How does an antibody grip a site that is part charged helix and part exposed loop? On this DUF4240 domain-containing protein from Bacteroidota, aspartates, glutamates and lysines sit among aromatic rings, next to a C-terminal stretch that offers both hydrophobic side chains and backbone groups. An Fv has to accommodate all of these at once.

Target: MNSNELKSFWSVIEQSQNNVNRLQTILENYTKEELIKFQEIFVELSAELKDEPYIDYMEDSEDGIEDIANWIVSKGEIFYNNILNNPEKTPYSVENLTDEILYGIADDVCFEKYGITTGIW

Starting Fv: VH: QVQLVQSGAEVKKPGASVKVSCKASGYDFKSFMMHWVRQAPGQGLEWMGYIRILDAKTKYAQNFQDRVTMTRDTSISTAYMELSRLRSDDTAVYYCARYVTLDEEYTDAYWGQGTTVTVSS VL: DIVMSQSPSSLSASVGDRVTITCKSSQSVYKSLSGKELLAWYQQKPGKSPKLLIYWADKLASGVPDRFSGSGSGTDFTLTISSLQPEDFATYYCQQYADGFTFGQGTKLEIK

In silico complex, binder last:
């Protein structure tokens, strides 16, 4: 991904205000290729958090780790970078916050517009 | 080349369950849905439901909601349809299908060869 | 679920005839997000899997002869075969894929 793509990604996350429906509305204007790119960036950013030292602060479950990483990406660039620089601030659990997770909305929009998912996972 | 290859014919008694498999090849299995359609002897096509392969989200036709379960195993590119509490009027040919999408790249439809399920006492 | 109604249920015709089959849905099959009418037509011969003829209401599927055409919008759709050939005697189904994936009852086209 290039810096323009990353900047655009974070702008969209910020505009969504942690709201699934707002993100869905924004992404409804995206092409298939833009939806794929959005999901790729989301997954790449989330993957950075699914490793040491961040997982050391998380609950010990695959689903929990996934949800926490995706939730941190969903909170936006400032929050994400704060976690990167301060791993001890990584939340142990986000089970009460799963309705704020924006992972997979690109797949839902791709499905509604094109009848396929992005295929990114 | 896209292929959908289904498991072989089944003979069942009323009250039993049947699980039909559909092995996909020649395309990106995870990006698509798999549909299940049945056809009783001398009757029309009856849609049963679909599964989104990427995330296992399902939608079932109302007639089958209580009795059908659709699953997949992405490691072997295989979708499954299980129908429980079989009755004699469940005797049919069962098809898996990848339908035409809304994307101009994927405008073809592909059907399995069909699996005959016979339910008799 | 969206209910699909086909008419007629059966039809006798001769080689060279023009035939039309109609399909009516209980709700619109137009998807504003995609800008498409989500209706397909299938042909099925005995003992065979269905074959796609028309997608998005009016687009001809790959390898399908141009004597087949589709038209319509919203809830009312038509399949037309402009000059019947011997291989066209089959059962025809409309199918919506706007909400779920439901089929019409079928139209059996027989040789007169």
């Amino acid at each position: 991904m290039n810096s323009n793509e990353l900047k655009s990604f974070w702008s969209v996350i910020e505009q969504s205000q942690n709201n699934v429906n707002r993100l869905q509305t924004i992404l409804e204007n995206y092409t298939k290729e833009e939806l794929i790119k959005f999901q790729e960036i989301f997954v790449e950013l989330s993957a950075e958090l699914k490793d040491e030292p961040y997982i050391d602060y998380m609950e010990d479950s695959e689903d929990g780790i996934e949800d926490i990483a995706n939730w941190i990406v969903s909170k936006g660039e400032i929050f994400y970078n704060n976690i990167l620089n301060n791993p001890e601030k990584t939340p142990y659990s986000v089970e009460n916050l799963t309705d704020e997770i924006l992972y997979g909305i690109a797949d839902d929009v791709c499905f509604e517009k094109y009848g396929i998912t992005t295929g990114i996972w | 080349q896209v292929q959908l290859v289904q498991s072989g014919a089944e003979v069942k008694k009323p009250g039993a369950s049947v699980k039909v498999s559909c092995k996909a090849s020649g395309y990106d299995f995870k990006s698509f849905m798999m549909h299940w359609v049945r056809q009783a002897p001398g009757q029309g096509l009856e849609w049963m439901g679909y599964i989104r392969i990427l995330d296992a989200k399902t939608k079932y036709a109302q007639n089958f909601q209580d009795r059908v379960t659709m699953t997949r195993d992405t490691s072997i590119s295989t979708a499954y349809m299980e129908l429980s509490r079989l009755r004699s009027d469940d005797t049919a040919v069962y098809y898996c299908a990848r339908y035409v999408t809304l994307d101009e790249e994927y405008t073809d439809a592909y059907w399995g060869q069909g699996t005959t399920v016979t339910v008799s006492s | 679920d969206i209910v699909m109604s086909q008419s007629p249920s059966s039809l006798s015709a001769s080689v060279g005839d023009r035939v039309t089959i109609t399909c009516k849905s209980s709700q619109s099959v137009y998807k504003s997000l995609s800008g498409k009418e989500l209706l397909a037509w299938y042909q099925q011969k005995p003992g065979k899997s269905p074959k796609l003829l028309i997608y998005w209401a009016d687009k001809l599927a790959s390898g399908v002869p141009d004597r087949f055409s589709g038209s319509g919008s919203g809830t009312d759709f038509t399949l037309t075969i402009s000059s019947l050939q011997p291989e066209d005697f089959a059962t025809y189904y409309c199918q919506q894929y706007a909400d779920g994936f439901t089929f019409g009852q079928g139209t059996k086209l027989e040789i007169k």

All the structures and binding outcomes here are computational estimates, and none has been measured. Numbering runs sequentially along each chain, with no antibody scheme applied. Antibody residues are marked heavy or light, and the rest belong to the target. Each trial is compared with the parent, meaning the best design so far.

Trial 1 combines heavy S31D and heavy L102R, and is predicted to bind worse. In the parent, heavy Ser31 in CDR-H1 hydrogen bonds through its backbone to Thr117, while heavy Leu102 in CDR-H3 lies against Lys113 and Tyr114. The variant cannot be placed reliably on the target, so repulsion between the new arginine and Lys113 is only a guess.

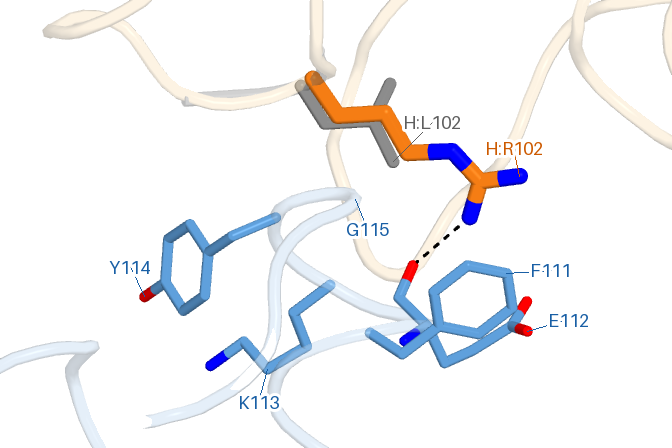
Heavy L102R near target Lys113 and Tyr114, with the old side chain gray, the new one orange and target residues blue. Here and below, any dashes link polar atoms that lie close in one sampled model; only those that persist from model to model count as bonds in the text.

Trial 2, heavy F32W with heavy K57M, comes out far behind in the prediction. Heavy Phe32 normally rests on Ile116, and heavy Lys57 in CDR-H2 forms a salt bridge with Asp108. Tryptophan needs more room and methionine cannot pair with a charge, but the modelled complex is too uncertain to show whether either is responsible.

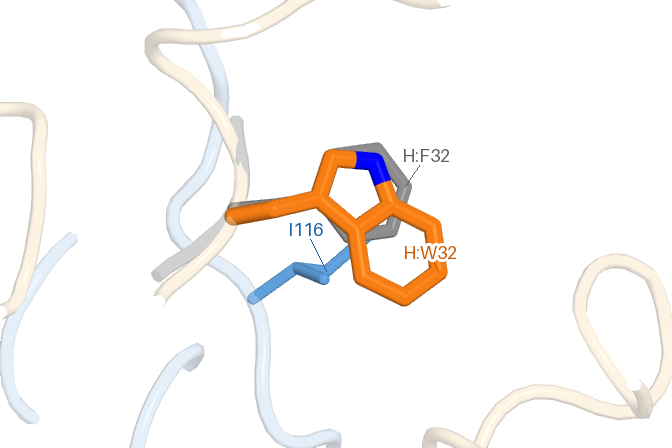
Heavy F32W beside target Ile116.

Trial 3 makes the single edit heavy M33A, which is predicted to bind better. This CDR-H1 position touches Phe111 as either methionine or alanine. Nearby, heavy Arg52 gains a contact with Thr117, while heavy Asp103 loses its packing against Tyr114. A plausible reading is that a methyl group is enough here and lets the neighbors settle more comfortably. This variant becomes the parent.

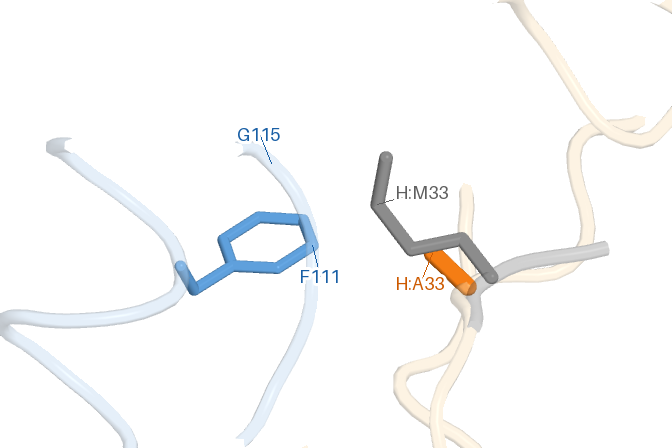
Heavy M33A with target Phe111 and Gly115.

In trial 4, heavy A33V and heavy R52M together are predicted to bind far worse. Both parent residues touch Phe111, and heavy Arg52 in CDR-H2 also forms a salt bridge with Asp108. The edits add a branched side chain and remove a positive charge in the same corner. With no trustworthy pose for the variant, their effects cannot be separated.

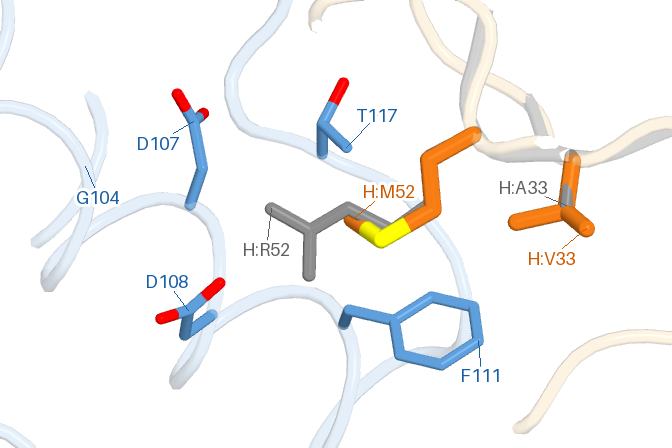
Heavy A33V and heavy R52M near target Asp108, Phe111 and Thr117.

Trial 5 pairs heavy L102Q with light S34N and comes out ahead in the prediction. Heavy Gln102 keeps leucine's backbone hydrogen bond and packing with Tyr114, gives up the Lys113 contact, and adds a hydrogen bond to the Gly115 backbone. In CDR-L1, light Asn34 bonds to the backbone of Lys113, a residue the serine only grazes. Heavy Thr101 also trades its Ile116 contact for a bond to the Tyr114 backbone.

Helix ends often leave backbone groups without partners, which may be why polar side chains suit this spot. Neither edit is isolated, and both carry forward.

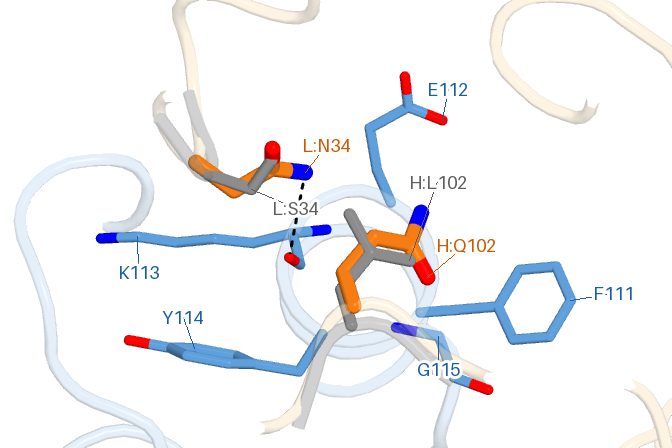
Heavy L102Q and light S34N along target Phe111 to Gly115.

Trial 6, heavy R52Y plus heavy T101L, is predicted to bind worse. The tyrosine still touches Phe111 and Thr117, but replaces the Asp108 salt bridge with hydrogen bonds to Asp108 and the Asp107 backbone. Heavy Leu101 loses threonine's bond to the Tyr114 backbone and finds no lasting contact. Either loss could account for the result.

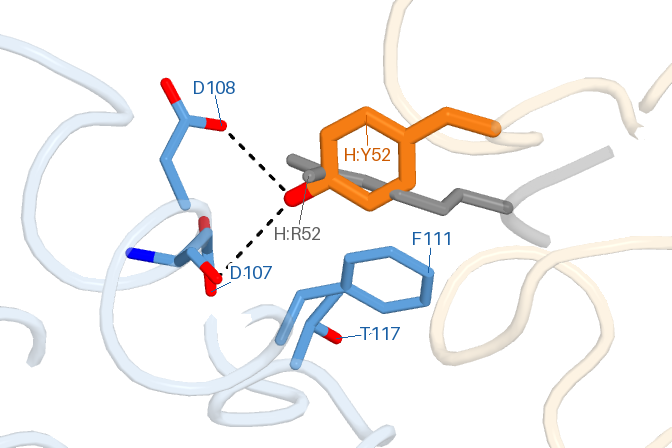
Heavy R52Y among target Asp107, Asp108, Phe111 and Thr117.

With heavy Y50N and light N34D, trial 7 falls far behind in the prediction. Heavy Tyr50 in CDR-H2 lies against Phe111, which the shorter asparagine hardly reaches. Light Asp34 loses the bond to the Lys113 backbone, probably because it lacks a side-chain donor, and brings negative charge near Glu112. Aromatic packing and polar complementarity suffer together, so neither takes sole blame.

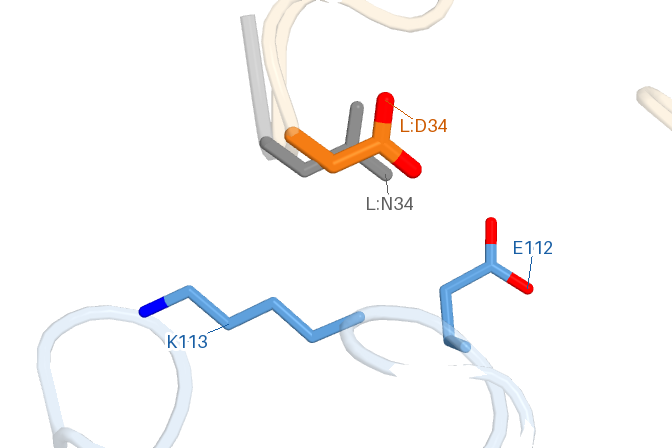
Light N34D beside target Glu112 and Lys113.

Trial 8 introduces heavy S31I and light N34S, and the pair is predicted to bind better. Heavy Ile31 keeps serine's backbone hydrogen bonds to Thr117, and the restored light Ser34 now bonds to the Lys113 backbone just as asparagine does. Heavy Lys30 loses its backbone bond to Thr117. These contacts do not explain the gain. Both edits enter the parent, returning the light chain to its starting sequence.

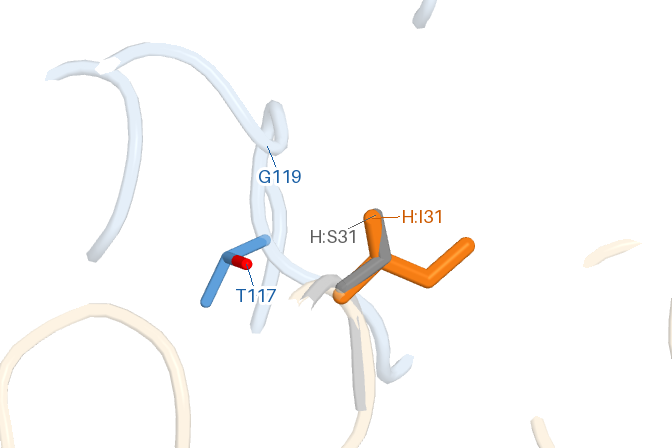
Heavy S31I near target Thr117 and Gly119.

Trial 9 tests light L33W, which comes out behind in the prediction. Leucine at this CDR-L1 position nestles among Glu28, Glu112 and Lys113, whose carbon stems offer nonpolar surface. Tryptophan instead meets Lys113 and Tyr114, and light Ser34 loses its hydrogen bond. The large ring seems to fit only by disturbing its neighbor.

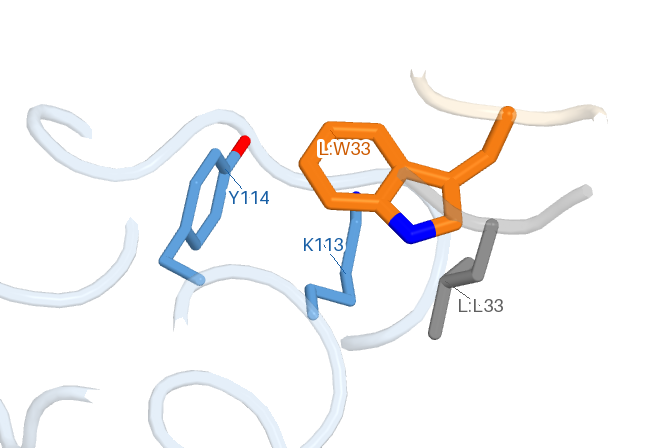
Light L33W by target Lys113 and Tyr114, with the old binder overlaid on the new pose.

In trial 10, heavy R52Y alone is predicted to bind far worse. Arginine spans Asp108, Phe111 and Thr117, whereas tyrosine here retains only Phe111. The salt bridge disappears, and heavy Ile31 loses part of its hydrogen bonding to Thr117. An aromatic ring is apparently a poor substitute for a positive charge beside this acidic helix.

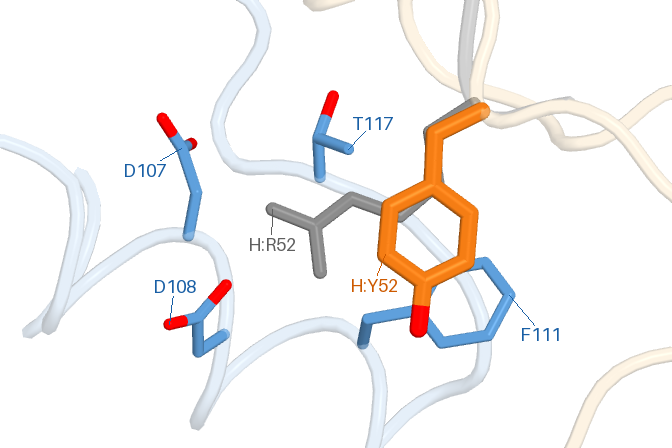
Heavy R52Y with target Asp107, Asp108, Phe111 and Thr117.

Trial 11, heavy R52K, comes out about level in the prediction. Lysine keeps the Phe111 contact and forms salt bridges with both Asp107 and Asp108, although it no longer touches Thr117. This suggests that a positive charge on a long stem matters more than arginine's particular shape. The parent keeps its arginine.

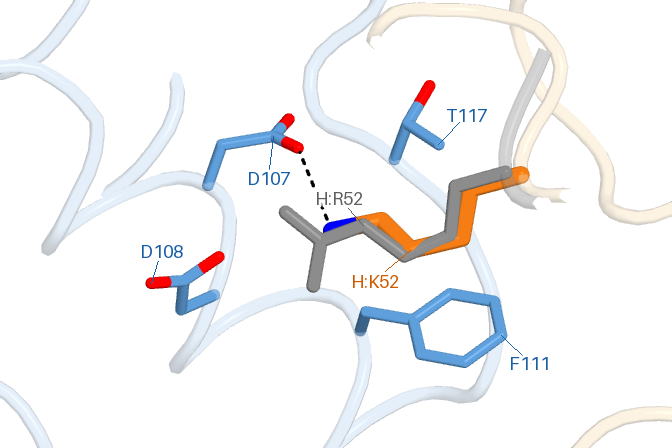
Heavy R52K near target Asp107, Asp108, Phe111 and Thr117.

Heavy R52M, the only edit in trial 12, is predicted to bind far worse. Methionine still reaches Phe111 but loses Asp108 and Thr117. Heavy Asp55 is no longer close to the like charges of Asp107 and Asp108, yet that relief does not compensate. Since methionine resembles lysine in length and flexibility, the comparison points to charge as the missing ingredient.

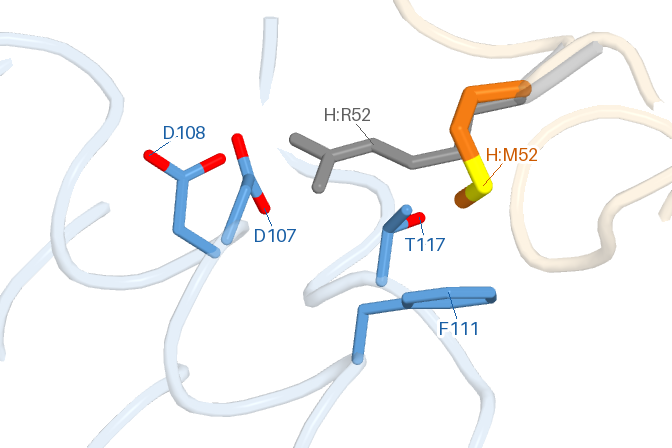
Heavy R52M among target Asp107, Asp108, Phe111 and Thr117.

Trial 13 combines heavy I31L and heavy Q102G, and comes out behind in the prediction. Heavy Leu31 preserves the bonds to Thr117 and adds contact with Ile116. Heavy Gly102 keeps the backbone bond to Tyr114, but loses glutamine's packing there and its bonds to the Glu112 and Gly115 backbone. Light Ser34 also loses its bond to Lys113. The missing glutamine side chain looks the likelier cause, though it is not tested alone.

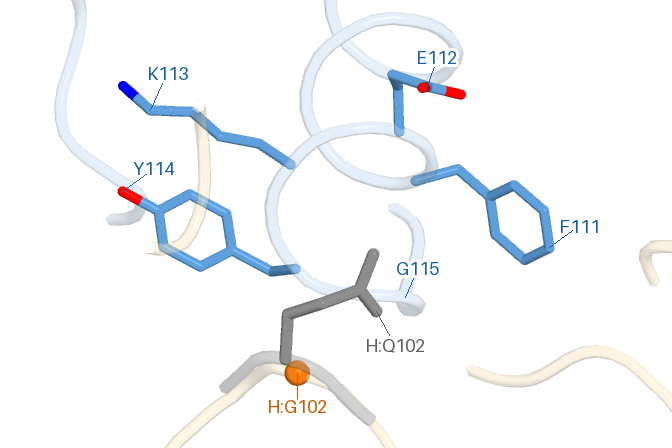
Heavy Q102G along target Phe111 to Gly115.

Trial 14, heavy K30L with heavy R52Y, is predicted to bind far worse. Heavy Lys30 in CDR-H1 lies along Gly119 and Trp121, while leucine merely brushes Thr117. Heavy Tyr52 touches Phe111 and Thr117 and bonds to the Asp107 backbone, but offers no salt bridge. Because heavy R52Y is already very costly alone, this says little about heavy K30L.

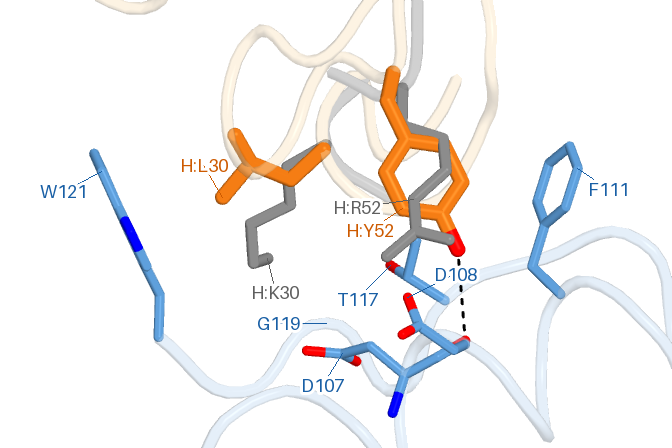
Heavy K30L and heavy R52Y near target Asp107, Asp108, Phe111, Thr117 and Trp121.

In trial 15, heavy I31Y and heavy R52N come out behind in the prediction. Heavy Tyr31 holds the backbone-to-backbone bond with Thr117 and extends onto Thr118 and Gly119. Heavy Asn52 loses the salt bridge and only skims the target. The drop is smaller than for tyrosine or methionine alone at heavy position 52, so the added ring contacts may cushion it, or asparagine may simply be less disruptive.

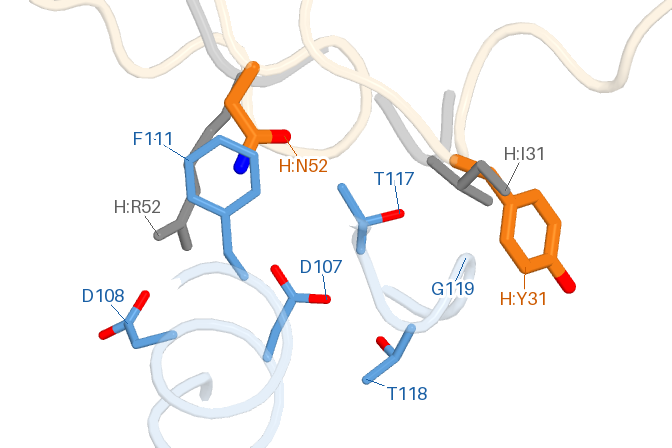
Heavy I31Y and heavy R52N with target Asp107, Asp108, Phe111 and Thr117 to Gly119.

Trial 16 makes the edit heavy I31E and is predicted to bind worse. The backbone bonds to Thr117 survive, and heavy Lys30 exchanges its Gly119 contact for a backbone bond to Thr117. Such small shifts offer no clear explanation. Extra negative charge facing an acidic target is one possibility, consistent with trial 1, where aspartate occupies this position alongside another edit.

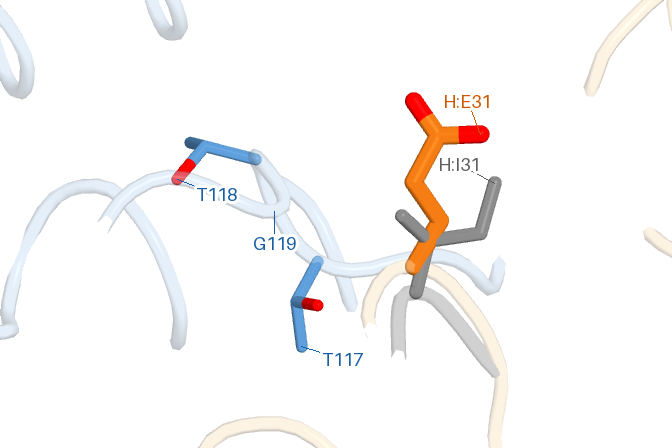
Heavy I31E beside target Thr117, Thr118 and Gly119.

Trial 17 pairs heavy L54H with heavy T107A and comes out behind in the prediction. Heavy Leu54 in CDR-H2 sits against Thr117, Gly119 and Trp121. Histidine loses Gly119 but gains a hydrogen bond to Asp107, which may not repay the cost of burying a polar ring. Heavy position 107 has no persistent target contact as either residue, although it could influence the shape of CDR-H3.

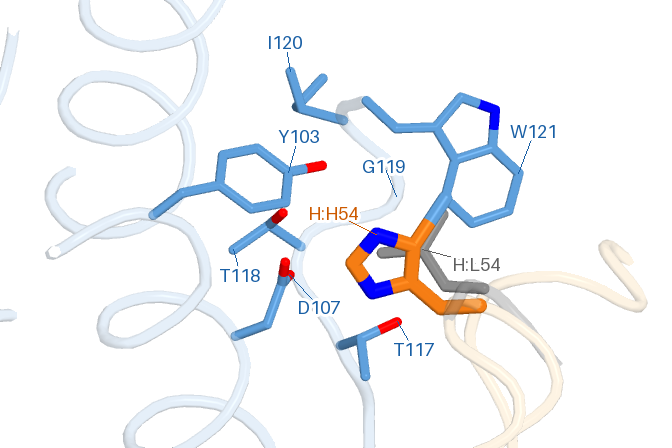
Heavy L54H among target Asp107, Thr117, Gly119 and Trp121.

The best design overall is the one from trial 8, carrying heavy S31I, M33A and L102Q. It is predicted to bind far better than the starting Fv, and its interface is modelled with confidence.

Final Fv: VH: QVQLVQSGAEVKKPGASVKVSCKASGYDFKIFAMHWVRQAPGQGLEWMGYIRILDAKTKYAQNFQDRVTMTRDTSISTAYMELSRLRSDDTAVYYCARYVTQDEEYTDAYWGQGTTVTVSS VL: DIVMSQSPSSLSASVGDRVTITCKSSQSVYKSLSGKELLAWYQQKPGKSPKLLIYWADKLASGVPDRFSGSGSGTDFTLTISSLQPEDFATYYCQQYADGFTFGQGTKLEIK

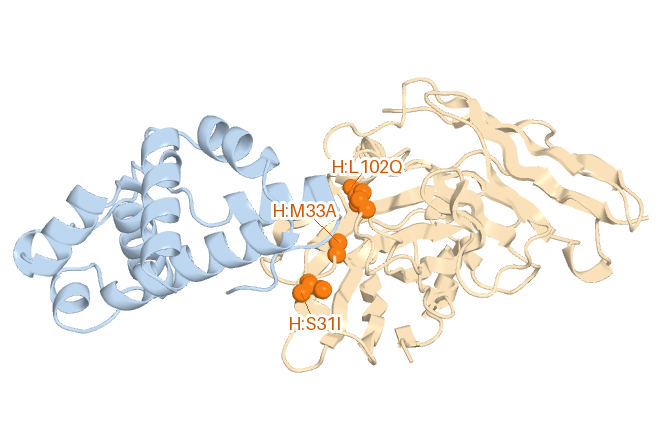
The whole final complex, with the target pale blue, the binder pale orange and side chains that differ from the start as orange spheres.

The predictions most clearly favor a long, positively charged side chain at heavy position 52, facing Asp108 and lying against Phe111. Arginine and lysine serve about equally, while every variant with a neutral residue there falls behind. Around Phe111, they favor small alanine over methionine at heavy 33, with the ring of heavy Tyr50 retained.

From Glu112 to Thr117, the favored designs satisfy the target's backbone. Heavy Thr101, heavy Gln102 and light Ser34 supply polar side chains, while heavy 31, 102 and 103 bond through their own backbones. Heavy Phe32 and heavy Tyr106 cover Ile116, heavy Lys30 and heavy Leu54 meet Trp121, and light Leu33 fills the space by Glu28. Salt bridges complete the site: heavy Lys57 to Asp108, light Lys31 to Glu112, and heavy Asp103 and heavy Glu105 to Lys32. Most of these positions are edited only in pairs or not at all, so their individual worth is less certain.

The predictions argue against neutralizing heavy 52, placing an acid at heavy 31 or putting a bulky ring at light 33. More tentatively, they also disfavor an acid at light 34 and stripping heavy 101 or 102 of the polar groups that reach the target's backbone.